The nanobody covered a surface of the target made of a stretch of strand, the loops around it and one side of a helix, where hydrophobic side chains lay among many charged ones. The target was an archaeal homing endonuclease LAGLIDADG domain-containing protein, or possibly one domain of it. All structures and binding effects described here were calculated, and only experiments could confirm them.

Target sequence: MRVDWNRHPVSVHSDDKEELERLVNFLKLKYSIRKRSLVMEDREEGGFLFFLYQPCDPRWVAEFMNL

Starting nanobody: QVQLVESGGGLVQAGDSLRLSCAASGRTSKDHNMGWFRQALGKEREFVAVILWDDDSTYYTDSVKGRFTISRDNAKNTVYLQMNSLKPEDTAVYYCAREDHGDDDDDDDDDDEMYWGQGTQVTVSS

This is the structural model for those sequences.
């Protein structure tokens, strides 16, 4: 899983769609992150991505990755 | 089902303005964001702008911020992209997108759906 923290909006990338769906739910349930895109296909690089439309602490994504 | 139809694209000169429209038809009862993406020849489709359903908050990619304005008219089920101070780098096919969110308190995302328009070409000559 890769996150482009230096672009706006921030984008989150993975080859595993279910991983991104789990992250979306984790951020929603634990940190009330609701302003985001749906998970969509990355037609250029392959795999999947979503965009964050609100601030998200990188430590929250790191927490998810350690579960 | 939802259908999205873009219009307003064309050939213009650098510094000109254009307004794109995206009319939505079909079921409209879900919470949904509306947005614009673009794809230049030989490049990946990129995010341009979004307007959120709950508070009409807007977000833009950095390269268009201050030049482009997204807005919507819910009575007409239409979203607009006002593009000012156009540059040759803005040349792309512009796609309208609708993000239907399954808005509940569990982790069920079965009702999420992305809809895309057919695209409208914008060409900015120098």
């Amino acid at each position: 899983m890769r996150v482009d923290w230096n672009r706006h909006p921030v984008s989150v990338h993975s080859d595993d769609k279910e991983e991104l769906e789990r992250l979306v739910n984790f951020l929603k349930l634990k940190y009330s992150i609701r302003k985001r895109s749906l998970v969509m296909e990355d037609r250029e690089e392959g795999g999947f991505l979503f965009f964050l439309y609100q601030p998200c602490d990188p430590r929250w994504v790191a927490e998810f990755m350690n579960l | 089902q939802v259908q999205l139809v873009e219009s307003g694209g064309g050939l213009v000169q650098a510094g000109d303005s254009l307004r794109l429209s995206c009319a939505a038809s079909g079921r409209t009862s879900k919470d949904h964001n509306m947005g614009w993406f673009r794809q230049a020849l030989g490049k990946e489709r990129e995010f341009v702008a979004v307007i959120l359903w709950d508070d009409d908050s807007t977000y833009y990619t950095d390269s268009v911020k201050g030049r482009f304005t997204i807005s919507r008219d819910n009575a007409k089920n239409t979203v607009y992209l006002q593009m000012n101070s156009l540059k040759p780098e803005d040349t792309a096919v512009y796609y309208c997108a609708r993000e239907d969110h399954g808005d509940d308190d569990d982790d069920d995302d079965d009702d999420d759906e992305m809809y895309w328009g057919q695209g409208t070409q914008v060409t900015v000559s120098s």

Residues are numbered sequentially along each chain, without an antibody scheme. At the start, the binder's framework residues F37, F47 and W116 lay over a patch formed by target P9, M40, F51 and Y53. CDR2 met target K35 and Y53, while the long, acidic CDR3 ran across target L38 toward the helix bearing E21 and N25. Each candidate was built from the best design so far, the baseline, and compared with it.

The first candidate, M114->I in CDR3, was predicted to be tolerated, with no gain. Isoleucine rested against target L38 and M40 as methionine had, although binder H101 lost touch with target R36. Either hydrophobic side chain seemed to suit this patch, and the baseline stayed as it was.

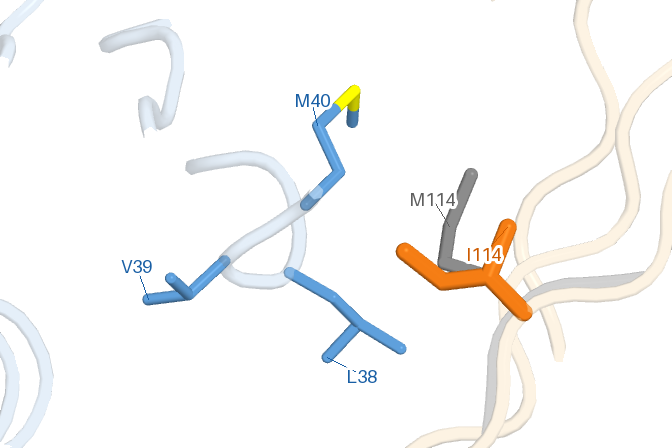
M114->I beside target L38, V39 and M40, with the old side chain gray, the new one orange and target residues blue. These views use one predicted model apiece and draw its polar contacts as dashes; a bond that most other predictions lack is treated as absent in the text.

Combining Y59->G in CDR2 with E99->I and E113->D in CDR3 scored far below the baseline. Binder Y59 had leaned on target Y53 and hydrogen-bonded to its backbone, E99 had bonded to Y53 while lying along target S37 and L38, and E113 had only grazed L38. The variant could not be placed reliably on the target. Removing the polar partners of Y53 was a plausible cause, but no individual swap could be blamed.

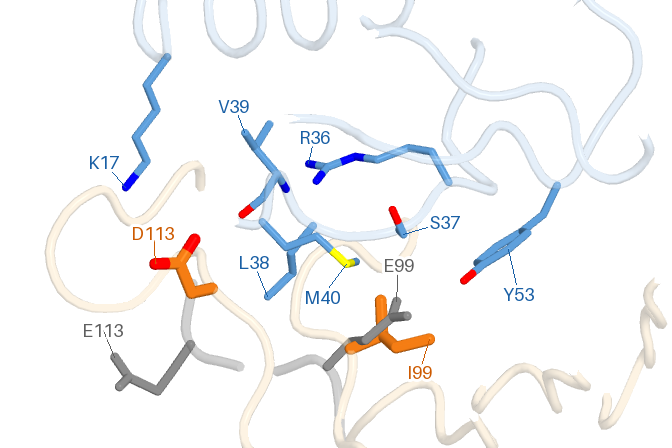
E99->I and E113->D laid onto the earlier design's pose, near target K17, R36 to M40 and Y53.

With D100->Y in CDR3, the modelled interface deteriorated. Both side chains merely brushed target L38, so the ring found no new surface to cover. Binder D112 no longer sat near the like-charged target E21, which should hardly have hurt, and the contacts left the decline unexplained.

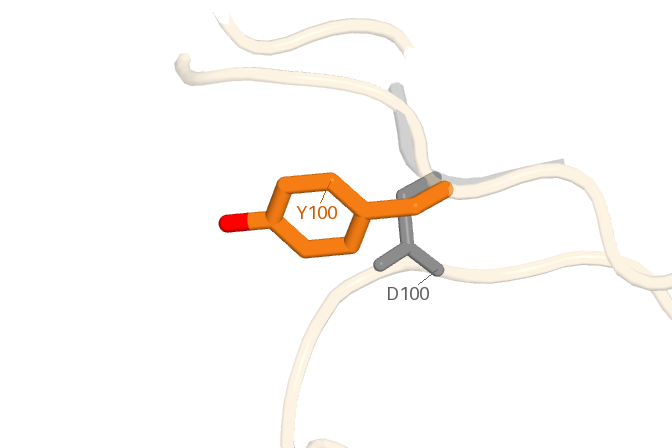
D100->Y, with no target residue close enough to be drawn.

D112->Y, further along CDR3, was disfavored by the calculation. The aspartate had lain against target L38 and near E21, so removing its charge might have been expected to ease a repulsion. Yet the tyrosine variant had no dependable binding mode, suggesting that the aspartate contributed something its contacts did not reveal.

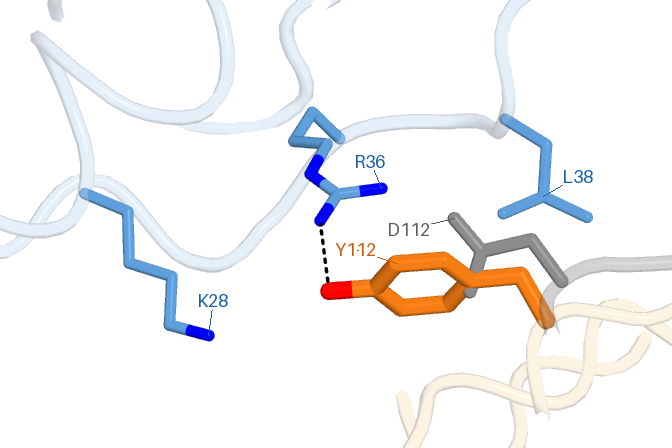
D112->Y with target K28, R36 and L38.

The CDR3 swap D103->I ranked about level with the baseline and was not kept. Neither residue made lasting contact with the target, which probably explained why so large a change in chemistry mattered so little.

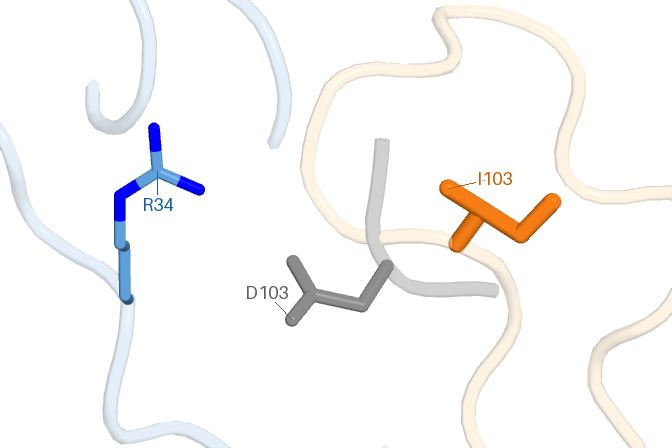
D103->I with target R34.

In CDR2, L52->P was predicted to be damaging. Leucine had nestled against target K35 and Y53, whereas the proline variant could not be positioned with any certainty. Proline has less reach, restricts the backbone and lacks an amide hydrogen, any of which could have unsettled this part of the binder.

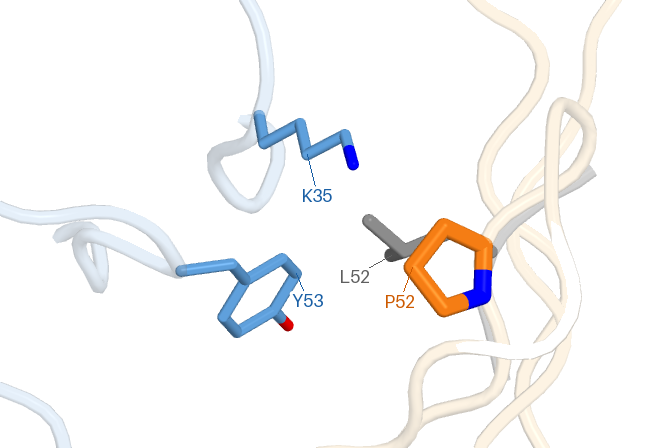
L52->P beside target K35 and Y53.

D112->I ranked worse than the baseline. In place of the aspartate's contact with target L38 came an uncertain placement of the whole binder, just as with tyrosine. Since aromatic and aliphatic replacements both fared poorly, I inferred that a small, charged residue might help hold CDR3 in shape.

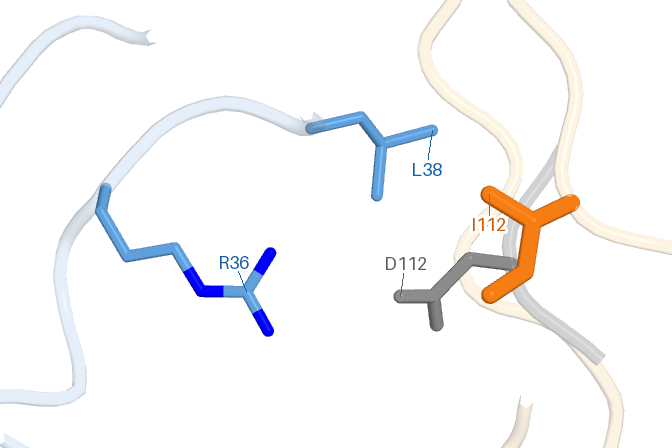
D112->I with target R36 and L38.

N33->F in CDR1 left the predicted ranking essentially unchanged. Asparagine had skimmed target R36 and Y53, while phenylalanine settled against Y53, and binder E99 gained a hydrogen bond to the backbone of target L38. However, binder L52 lost its contact with Y53, and binder Q39 its bond to target E44. Gains and losses apparently cancelled, and the swap was dropped.

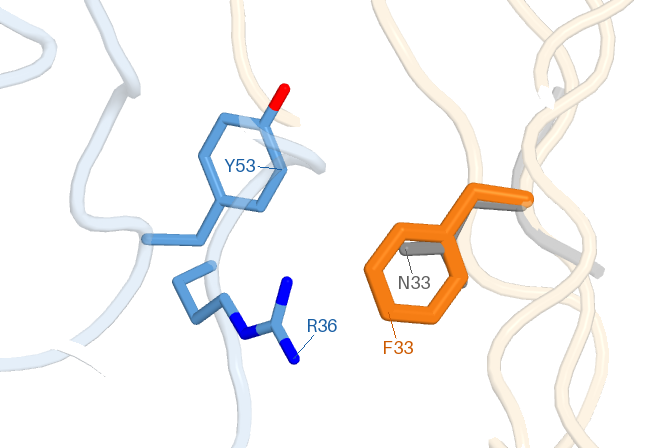
N33->F beside target R36 and Y53.

The calculation was similarly indifferent to L52->I. Isoleucine kept leucine's contact with target Y53 but gave up K35, which instead formed a hydrogen bond with binder S57. The bond from binder Q39 to target E44 disappeared. Read alongside the proline result, this suggested that position 52 accepted a conservative aliphatic exchange, though the baseline retained leucine.

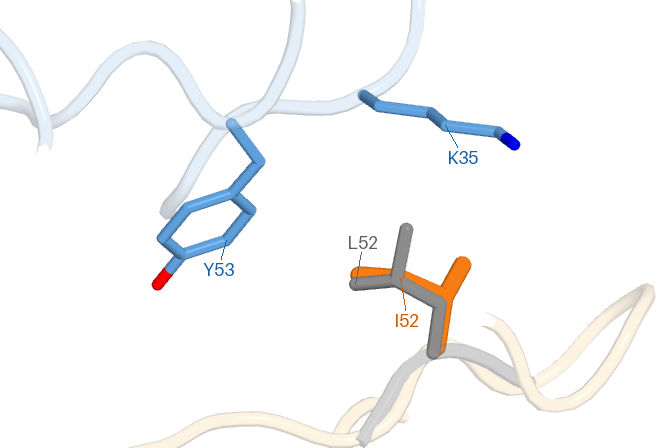
L52->I beside target K35 and Y53.

D107->E in CDR3 scored on a par with the baseline and was set aside. The backbone of D107 had hydrogen-bonded to N25 on the target helix, while glutamate had no persistent partner. That bond evidently counted for little.

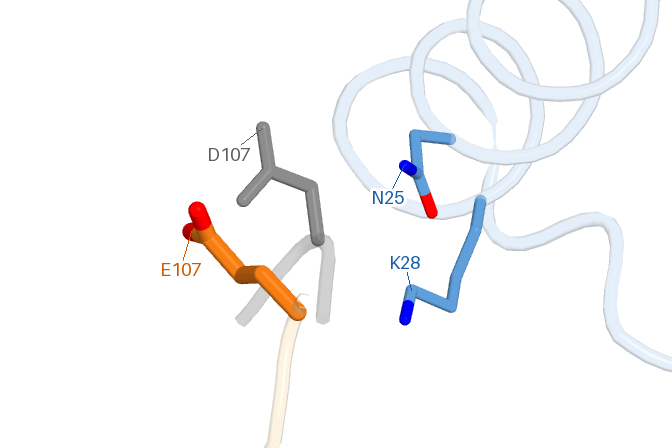
D107->E with target N25 and K28.

With H101->F in CDR3, the modelled interface improved. Histidine had touched target R36 and L38, and phenylalanine lay against L38 alone. Binder E99 exchanged its hydrogen bond to target Y53 for one to the L38 backbone, and binder D112 moved clear of target E21. A nonpolar ring probably suited the leucine better than a polar imidazole did, although the neighboring adjustments may have helped too. This candidate became the baseline.

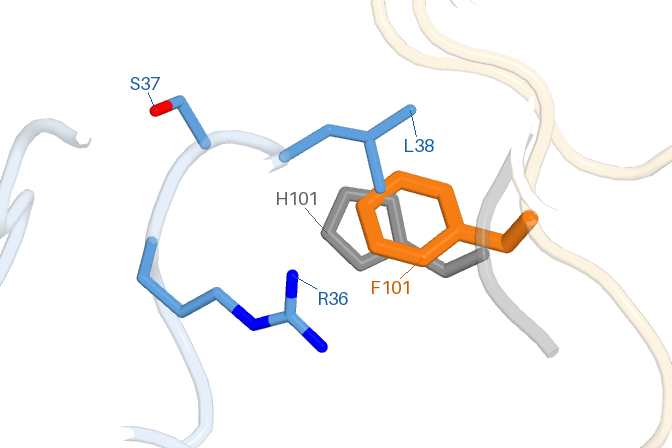
H101->F beside target R36, S37 and L38.

On that background, Y59->F was predicted to be neutral and was not adopted. The ring still rested on target Y53, but without the hydroxyl, the hydrogen bond to the Y53 backbone was gone. That bond therefore appeared dispensable.

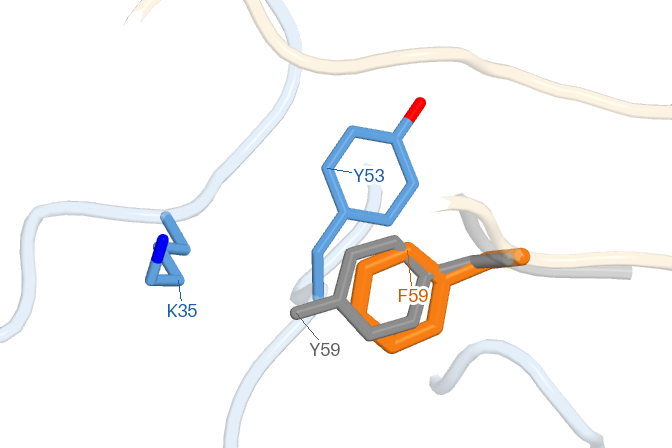
Y59->F with target K35 and Y53.

V50->F in CDR2 ranked far worse. Valine had fitted against target Y53, yet the larger phenylalanine hardly reached it, and a new salt bridge between binder D112 and target R36 did not compensate. Most likely the space here was too tight for a ring, which disturbed the fit around Y53.

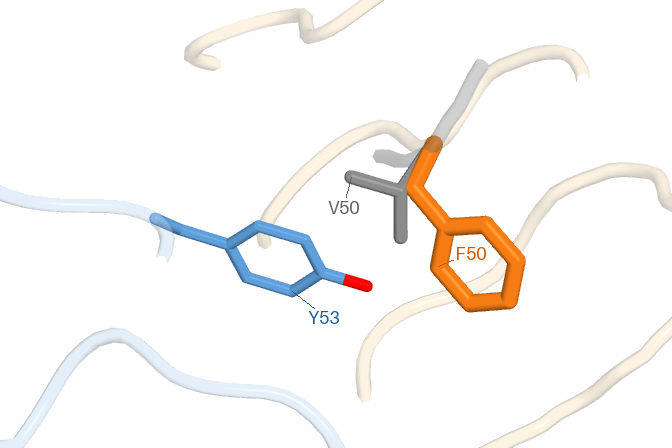
V50->F beside target Y53.

Together, N33->G in CDR1 and D106->S and D112->S in CDR3 were strongly disfavored by the calculation. Binder N33 had only fleetingly met target R36 and Y53, D106 had skirted target N25, K28 and L29, and D112 had lain against L38. No trustworthy arrangement of the complex emerged. The result agreed with the earlier sensitivity of D112, but the flexibility of glycine or the loss of charge at 106 could also have contributed.

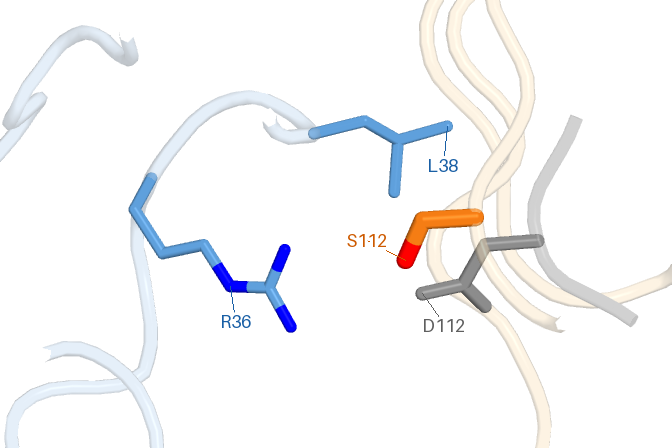
D112->S laid onto the earlier design's pose, near target R36 and L38.

Y59->N was predicted to be advantageous. Like tyrosine, asparagine both touched target Y53 and hydrogen-bonded to its backbone, and binder E99 recovered its own bond to Y53. As phenylalanine had been neutral without the backbone bond, that bond alone was an unlikely explanation. Perhaps the smaller side chain let Y53 sit more comfortably among its neighbors. N59 joined F101 in the baseline.

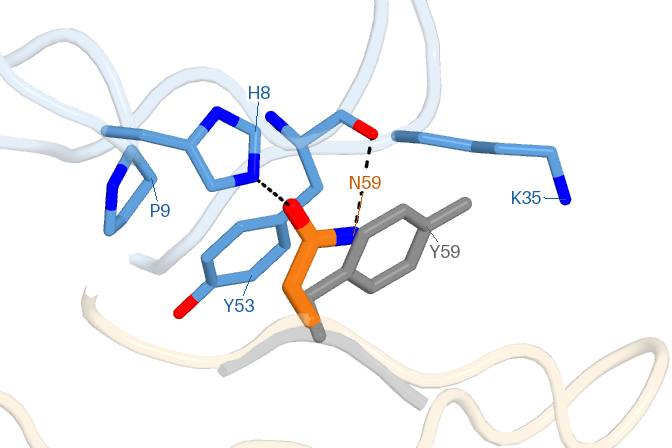
Y59->N with target H8, P9, K35 and Y53.

A candidate carrying W53->K in CDR2 with D106->T and M114->I in CDR3 scored above that baseline. Binder position 53 had no stable target contact before or after. D106, by then salt-bridged to target K28, gave way to a threonine that only grazed it, and I114 preserved the contacts with target L38 and M40. Binder N33 gained a hydrogen bond to the backbone of target R36, but binder D54 lost a salt bridge to target K35, and N59 and E99 lost their bonds to target Y53.

These contacts did not readily account for the gain. M114->I had been neutral alone on the starting design, and the other swaps were never isolated, so the credit belonged to the set. All three were carried forward.

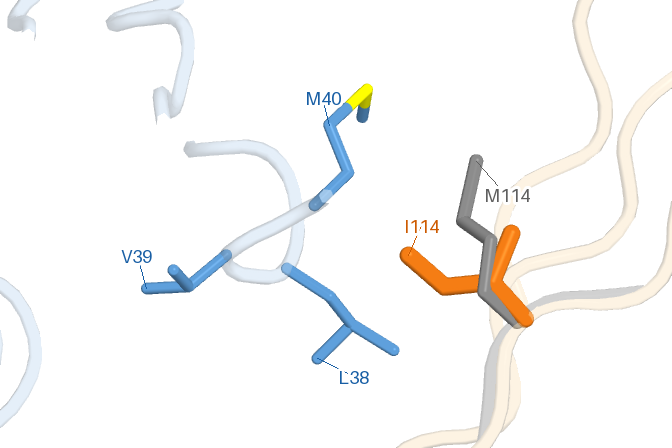
M114->I beside target L38, V39 and M40.

The modelled interface deteriorated sharply when V50->A and D55->E in CDR2 were combined with D107->N in CDR3. Binder V50 had supported target Y53, D55 had formed a salt bridge with target K35, and D107 had rested on target N25. The variant's position on the target became uncertain. Alanine may have left a gap beside Y53, or the longer glutamate may have misplaced its charge, but the effects could not be separated.

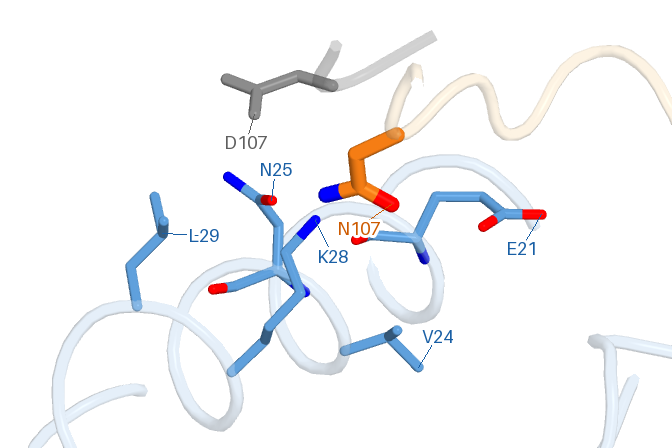
D107->N laid onto the earlier design's pose, near target E21, V24, N25, K28 and L29.

The best design overall thus carried W53->K, Y59->N, H101->F, D106->T and M114->I. It ranked far better than the start, and its interface was predicted with confidence.

Final nanobody: QVQLVESGGGLVQAGDSLRLSCAASGRTSKDHNMGWFRQALGKEREFVAVILKDDDSTNYTDSVKGRFTISRDNAKNTVYLQMNSLKPEDTAVYYCAREDFGDDDTDDDDDDEIYWGQGTQVTVSS

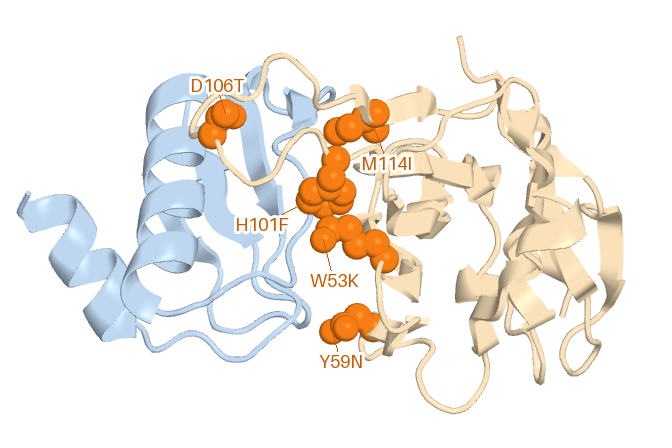
The final complex, with the target pale blue, the binder pale orange and side chains that differ from the start as orange spheres.

For this target, the predictions favored close, mostly hydrophobic cover of L38, M40, F51 and Y53. Binder F37 and F47, never varied, supplied aromatic cover on the framework side. Target L38 was best served by phenylalanine at binder 101, with isoleucine or methionine at 114 reaching M40 as well. Around target Y53, the calculation preferred compact valine at 50, leucine or isoleucine at 52 and asparagine over an aromatic ring at 59.

Polar contacts completed the final model. Binder N33 and E99 bonded to the target backbone at R36 and L38, respectively, while binder D55 paired with target K35, D104 with K28 and R34, and D109 with K17, though their individual worth was not established. The predictions argued against a bulky ring at binder 50, proline at 52, tyrosine at 100 and hydrophobic replacements at 112, where aspartate remained the favored residue despite the nearby negative charge of target E21.